User: The target is a DUF5659 domain-containing protein from Bacillota: MNENLKVATWYVVRSQRLAGFLMLKGFVLKKLDISREDPSRNVFLFNNTKELRDTVELYKEFKDKIFR

The starting antibody Fv, with heavy (HC) and light (LC) chains each numbered sequentially, is: VH: QVQLPESGPRLVKPSETLSLTCSVSGESVNRALVLWTWIRQHPGKGLEWIGNINSDRNTNYSPSLKTRLTISIDTSKNQFYLRLNSATAADTAVYYCARMDFVVRDGYIVGSSIDVWGQGTTVTVSS VL: DIVMTQSPLSLPVTPGEPASISCRSSQSLLSSLGYNLLDWYLQKPGQSPQLLIYLASDRASGVPDRFSGSGSGTYFTLKISRVEAEDVGVYYCMQTFQLPHTFGQGTKVEIK

Predicted structure:
């Protein structure tokens, strides 16, 4: 098992809209950092829990219904 | 541009403590997705990972060095440090500080890689 | 510890010709998420190492597309499609699958 990744407990969100949705659902924005791919932009860090990941999947379904 | 100059004494006597500083410039050391890393290169040999520290001060150490090794970080000075106690000739090497950045795919941290290296500083352990 | 074994250890090349370097690991580097946790680094003469390839096959920023990485599990290959003079140096593979992270012994590429 990758023990170096044991300290990496984050789920990393690039979309402000998704981050806002997660906060509305009651998830805590833990930290901001900069994006490796685009250092001029922030990424949003949440605890990587099953409940959070399930909510991300819900967002994907909701987003598709709104933005078709 | 991120730069990671190493500094510290170039000559260390056996049994004394090897101490190095990495001065991070071009970004804050307080990066949640980064492991601030020490690597060394022995004369005529390859590279050896020594250990790392994150912005929350969690550390990982190479098992072969763990009993002698301390890595620390000072966010106010934007620096991180290497201390290796009880130095021997086997510790003679070029020491690099490095940024190990997490790789993210679809929200998950899937790996890490060393995307910035310092210039390296030679430390000789000799009487 | 995961032992990383490179071949060849010395690789003389003619500019314009292809080059290939292999790296074998004593254990699989394929993570539960399906990523091969293997990097390639180049250390040019008198310089610090620089990242070429990560996750076995992804090129780092600014790395020319003549460099490509492939492989999975325990066997990995770095290829240079047309070697240029600036490509000389020592190439290292490194695994980030587990602690301690370990490097191959290096492959010295030089112009013959």
């Amino acid at each position: 098992m990758n023990e170096n990744l044991k300290v990496a407990t984050w789920y990393v969100v690039r979309s402000q809209r998704l981050a806002g949705f997660l906060m509305l659902k009651g998830f805590v924005l833990k930290k901001l950092d900069i994006s490796r791919e685009d250092p001029s932009r922030n990424v949003f860090l949440f605890n990587n829990t099953k409940e959070l990941r399930d909510t991300v999947e819900l967002y994907k379904e909701f987003k598709d219904k709104i933005f078709r | 541009q991120v730069q990671l100059p190493e500094s510290g004494p170039r000559l260390v006597k056996p049994s004394e403590t090897l101490s190095l500083t990495c001065s991070v410039s071009g970004e804050s050391v307080n990066r949640a997705l980064v492991l601030w890393t020490w690597i060394r290169q022995h004369p005529g040999k390859g590279l050896e990972w020594i250990g790392n520290i994150n912005s929350d001060r969690n550390t990982n150490y190479s098992p072969s060095l763990k009993t002698r090794l301390t890595i620390s970080i000072d966010t106010s000075k934007n620096q991180f440090y290497l201390r290796l106690n009880s130095a021997t000739a086997a510790d003679t090497a070029v020491y690099y500080c490095a940024r190990m950045d997490f790789v993210v795919r679809d929200g998950y941290i899937v790996g890490s890689s060393i995307d910035v290296w310092g210039q390296g500083t030679t430390v000789t352990v000799s009487s | 510890d995961i032992v990383m074994t490179q071949s060849p250890l010395s690789l003389p090349v003619t500019p314009g010709e292809p080059a290939s370097i292999s790296c074998r690991s004593s254990q699989s580097l394929l993570s539960s998420l399906g990523y091969n946790l293997l990097d390639w680094y180049l250390q040019k003469p008198g310089q610090s190492p620089q990242l070429l390839i990560y996750l076995a096959s992804d090129r780092a920023s600014g790395v020319p597309d003549r460099f490509s990485g492939s492989g999975s599990g325990t066997y990995f290959t770095l290829k240079i499609s047309r070697v240029e003079a600036e490509d000389v140096g020592v190439y290292y593979c490194m695994q980030t699958f587990q602690l301690p992270h370990t490097f191959g012994q290096g492959t010295k590429v030089e112009i013959k």

All structures and binding outcomes here are a model's predictions, not measurements.

What happens in the first trial, HC G111L with LC F97E?

Model: Predicted affinity decreases, so the starting design remains the current lead. HC Gly111 grazes target Leu5, whereas leucine finds no lasting partner. LC Phe97 shares a backbone hydrogen bond with target Asn2, but glutamate only brushes target Asn2 and Glu3. HC Asn60 also loses its hydrogen bond to target Asn4. This trial cannot separate the two substitutions' effects.

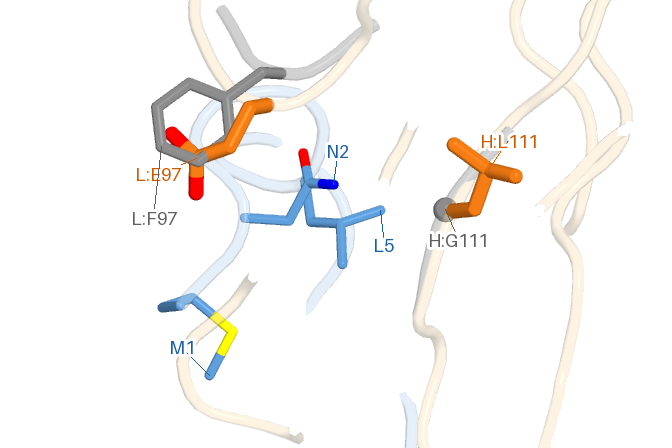
LC F97E and HC G111L, with old side chains gray, new ones orange, and target Met1, Asn2 and Leu5 blue. Throughout, dashed lines are the polar contacts of just the one model drawn; the text counts only contacts that most of the models share.

User: What about HC R31K with HC F102R?

Model: Predicted affinity is about the same, and neither is kept. Lysine at HC 31 stays against target Asp33, trading arginine's salt bridge for a hydrogen bond to the backbone of target Ile34. HC 102 loses target Leu5, HC Leu33 loses target Asp33, and HC Asn60 loses target Asn4. A new salt bridge from HC Glu27 to target Arg36 may compensate, although HC Arg99 brings a like charge close.

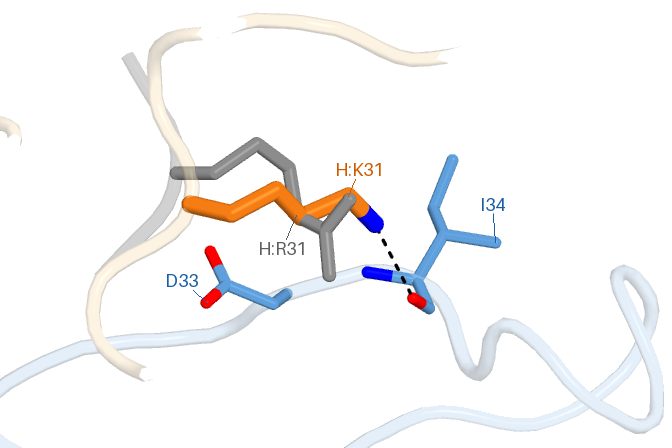
HC R31K beside target Asp33 and Ile34.

User: How does HC V103I fare?

Model: It is about as likely to bind, by the model, and the current lead stays. Valine and isoleucine both only skim target Arg36, so the extra carbon appears to add little. The bond from HC Asn60 to target Asn4 disappears without evident cost.

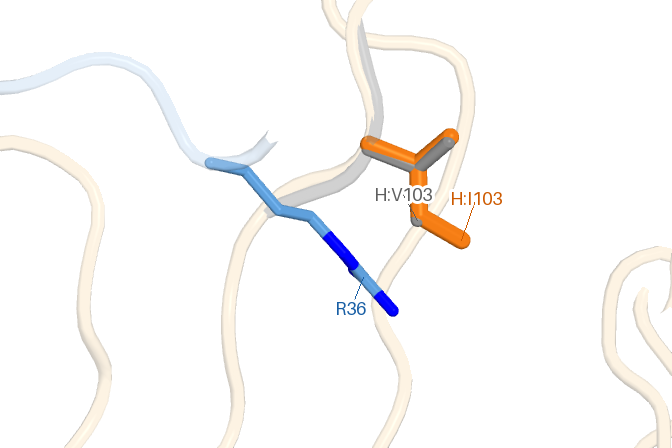
HC V103I near target Arg36.

User: And HC N60S?

Model: Predicted affinity holds level, so the substitution is not adopted. The shorter serine drops asparagine's hydrogen bond to target Asn4 and makes no stable replacement, suggesting that this bond contributes little.

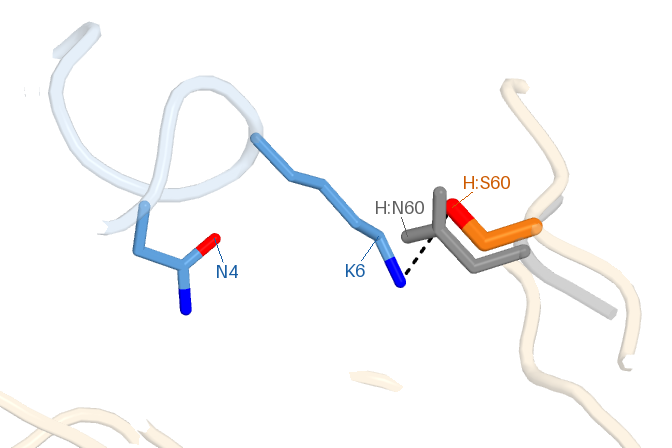
HC N60S with target Asn4 and Lys6.

User: What comes of pairing HC R31H with HC G107D?

Model: Predicted affinity is far lower, and both are discarded. In the current lead, HC Arg31 forms a salt bridge with target Asp33 and rests against target Ile34, while HC Gly107 hydrogen-bonds to target Val12, backbone to backbone. The model cannot place the variant reliably, so its contacts are unknown. Shorter, mostly neutral histidine may forfeit the salt bridge, and aspartate may crowd the backbone pairing, but neither can be singled out.

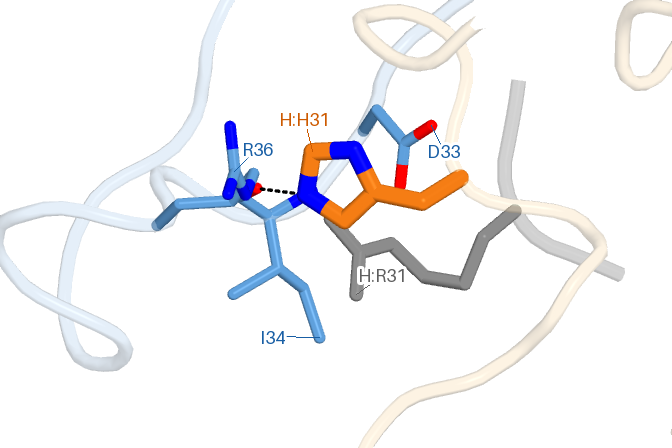
HC R31H with target Asp33, Ile34 and Arg36.

User: What if HC F102R comes with LC H101F?

Model: The result is a comparable predicted binder, and the current lead stands. HC 102 exchanges its contact with target Leu5 for a backbone hydrogen bond to target Arg36. Phenylalanine at LC 101 cannot reproduce histidine's hydrogen bond to target Asn4, while HC Tyr108 gains one to target Arg53. These gains and losses may balance.

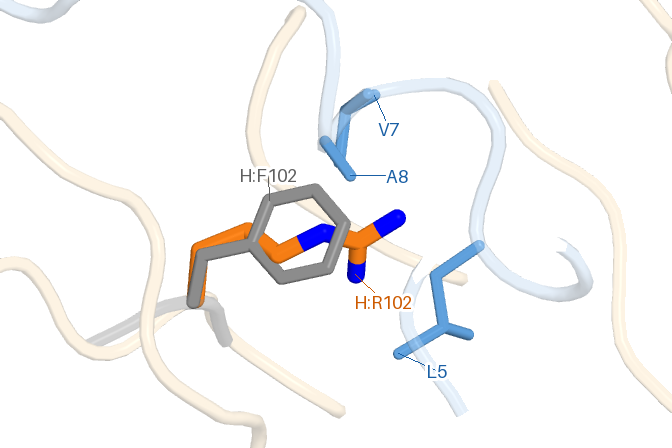
HC F102R with target Leu5, Val7 and Ala8.

User: What does HC I109F do?

Model: It makes the design much less likely to bind, by the model, and is dropped. HC Ile109 nestles against target Trp10 and Val12, but phenylalanine yields no dependable bound arrangement. Both are hydrophobic, so shape is the likely issue: a broad, rigid ring may not fit where a branched side chain does.

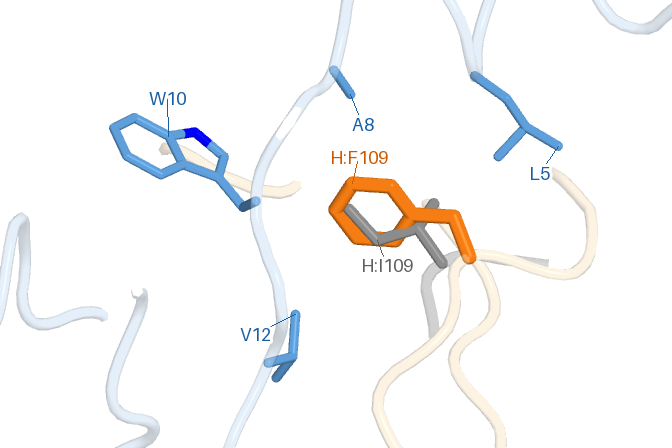
HC I109F among target Leu5, Ala8, Trp10 and Val12.

User: And its neighbor, HC Y108N?

Model: Predicted affinity increases, making this the current lead. Tyrosine at this CDR-H3 position lies against target Tyr11 and Arg53, whereas asparagine hydrogen-bonds to target Asn48 in a loop. A compact polar group seems to suit this spot better than a large ring.

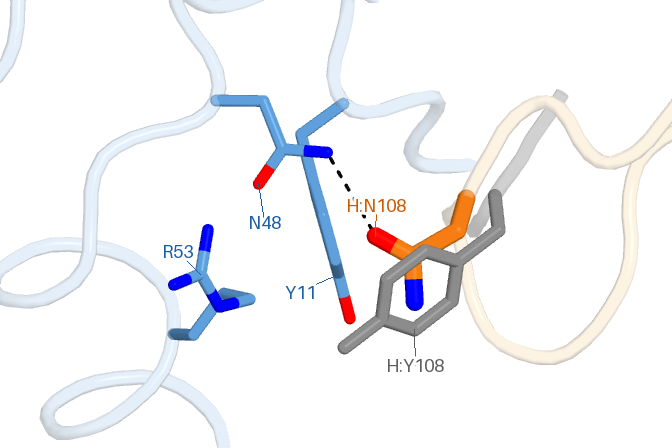
HC Y108N with target Tyr11, Asn48 and Arg53.

User: How does HC G111L do alone on that background?

Model: It is a poorer predicted binder, so glycine stays. The light touch on target Leu5 vanishes, and leucine gains nothing stable. Contacts also disappear between HC Leu35 and target Asn4, HC Ile109 and target Leu5, and LC Leu99 and target Glu3. Bulk here probably disturbs the fit of the target's N-terminal segment, which may also have mattered in the first trial.

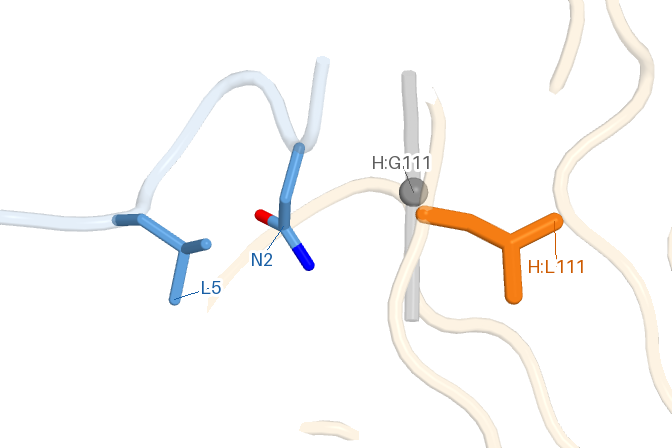
HC G111L near target Asn2 and Leu5.

User: What about HC A32P with HC S112H?

Model: Predicted affinity is higher, and both join HC Y108N in the current lead. In CDR-H1, HC Ala32 touches target Asp33 and hydrogen-bonds to it through the backbone. Proline, which lacks an amide hydrogen, loses that bond but lies against target Lys31, Asp33 and Leu45. In CDR-H3, HC His112 reaches target Leu5, where serine had no regular partner.

The binding position also shifts. LC Leu99 moves from target Glu3 to Asn4, HC Leu35 leaves target Asn4, and HC Ile109 leaves target Leu5. The new packing plausibly outweighs the losses, but neither substitution can take sole credit.

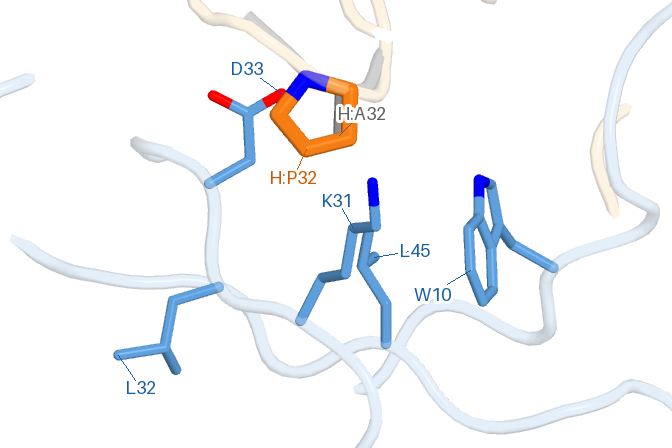
HC A32P with target Trp10, Lys31, Leu32, Asp33 and Leu45.

User: What is the effect of HC D101Y?

Model: Predicted affinity is essentially unchanged, so it is not carried forward. Aspartate only grazes target Arg36 in the current lead. Tyrosine leans on that residue and hydrogen-bonds to the backbone of target Ile34, a bond that HC Arg31 now makes too. The contacts do not explain why these additions bring no gain.

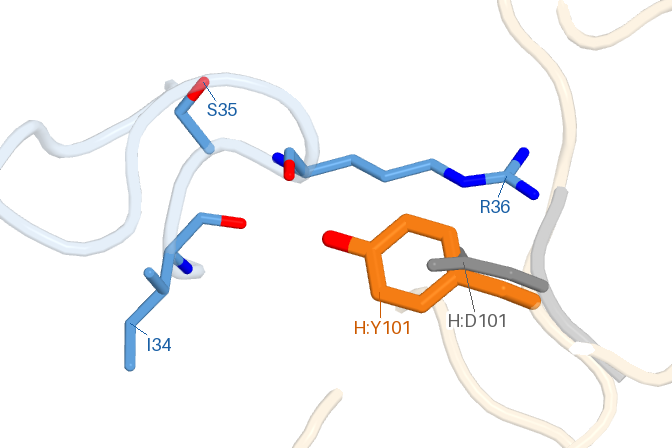
HC D101Y beside target Ile34, Ser35 and Arg36.

User: How does LC L99P compare?

Model: This design is less likely to bind, by the model, and leucine is retained. LC Leu99 in CDR-L3 sits against target Asn4 and Leu5, while proline merely brushes target Asn2. Proline probably lacks the reach, and it may also constrain the loop.

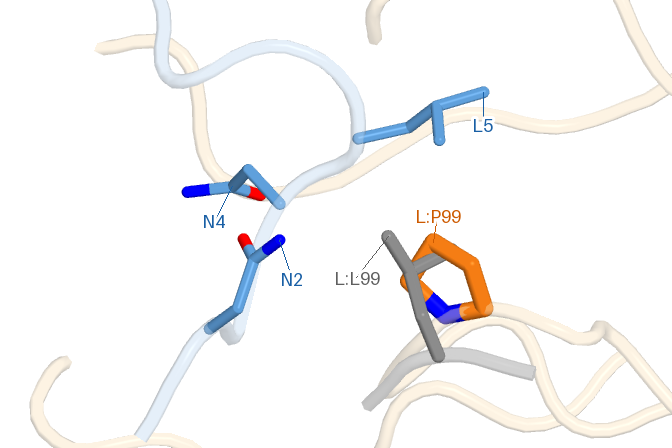
LC L99P with target Asn2, Asn4 and Leu5.

User: What happens with HC N54W?

Model: Predicted affinity decreases, leaving the current lead in place. Tryptophan in CDR-H2 presses against target Val7, which asparagine hardly reaches, and HC Asp101 gains a salt bridge to target Arg36. However, HC Asp56 loses its salt bridge to target Lys31. That loss, or the difficulty of accommodating the ring, may outweigh the gains.

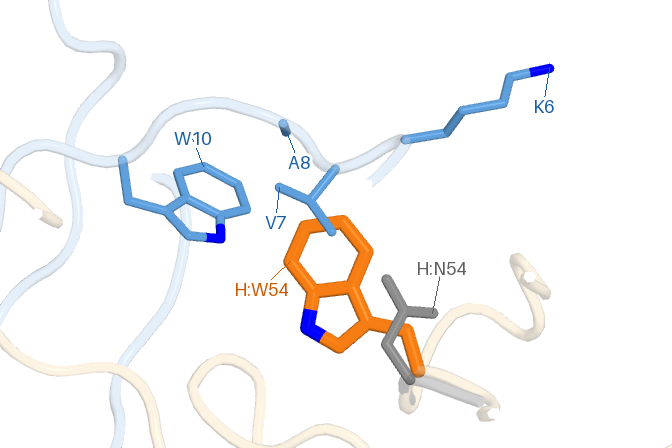
HC N54W with target Lys6, Val7, Ala8 and Trp10.

User: And HC F102R by itself?

Model: Predicted affinity stays similar, and phenylalanine remains. Arginine gives up the ring's contact with target Val7, hydrogen-bonds to the backbone of target Ile34, and engages target Arg36 through packing and its own backbone. HC Leu33 picks up target Trp10, while HC Ile109 moves from target Trp10 to Val12. As the paired trials suggest, HC 102 seems to accept either side chain.

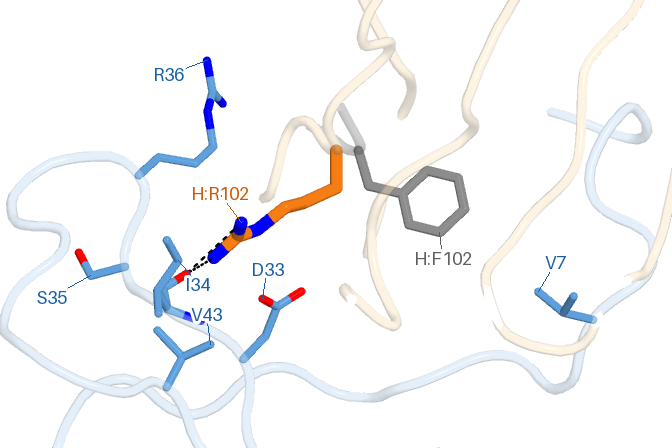
HC F102R with target Val7, Asp33, Ile34, Ser35, Arg36 and Val43.

User: What does LC S31N change?

Model: It gives an equivalent predicted binder and is not kept. Serine in CDR-L1 has no consistent target contact, and asparagine only just reaches target Met1, as might be expected at the rim of an interface.

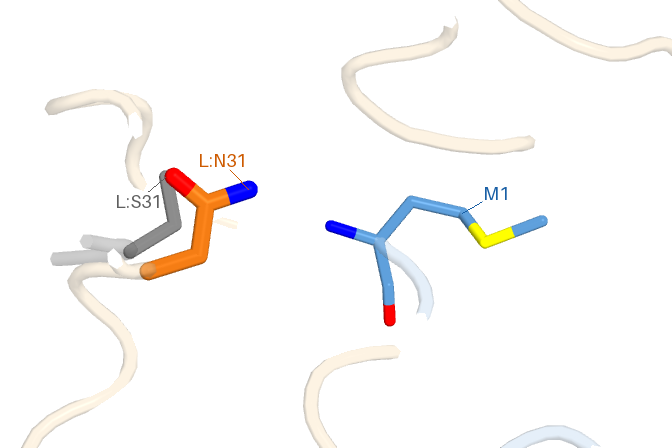
LC S31N near target Met1.

User: Which design is best overall, and what does this target want from a binder?

Model: The best design carries HC A32P, HC Y108N and HC S112H. It is a better predicted binder than the start, though the model is only moderately sure of its interface. Its sequence is: VH: QVQLPESGPRLVKPSETLSLTCSVSGESVNRPLVLWTWIRQHPGKGLEWIGNINSDRNTNYSPSLKTRLTISIDTSKNQFYLRLNSATAADTAVYYCARMDFVVRDGNIVGHSIDVWGQGTTVTVSS VL: DIVMTQSPLSLPVTPGEPASISCRSSQSLLSSLGYNLLDWYLQKPGQSPQLLIYLASDRASGVPDRFSGSGSGTYFTLKISRVEAEDVGVYYCMQTFQLPHTFGQGTKVEIK

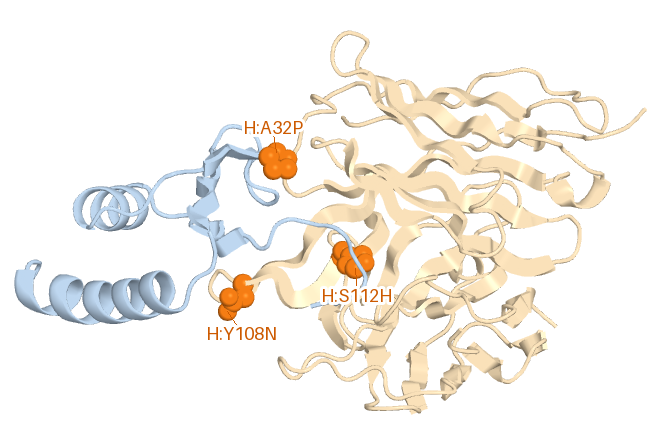
The final complex, with the target pale blue, the binder pale orange and side chains that differ from the start as orange spheres.

The predictions favor a CDR-H3 fitted closely to the target strand from Trp10 to Val12. HC Asp106 and Gly107 supply backbone hydrogen bonds, and HC Val104 and Ile109 supply branched hydrophobic side chains. Beside them, small, polar HC Asn108 reaches target Asn48.

Around target Lys31, Asp33 and Leu45, the favored design combines nonpolar HC Pro32 and Leu33 with salt bridges from positive HC Arg31 and negative HC Asp56. Target Leu5 is met by LC Leu99, HC Leu35 and HC His112, although HC Pro32 and His112 are supported only as a pair.

The predictions argue against phenylalanine at HC 109, leucine at HC 111, tryptophan at HC 54, proline at LC 99, and HC R31H combined with HC G107D. The substitutions tried at HC 60, 101, 102 and 103 and at LC 31 make little difference, so extra contacts alone do not ensure higher predicted affinity.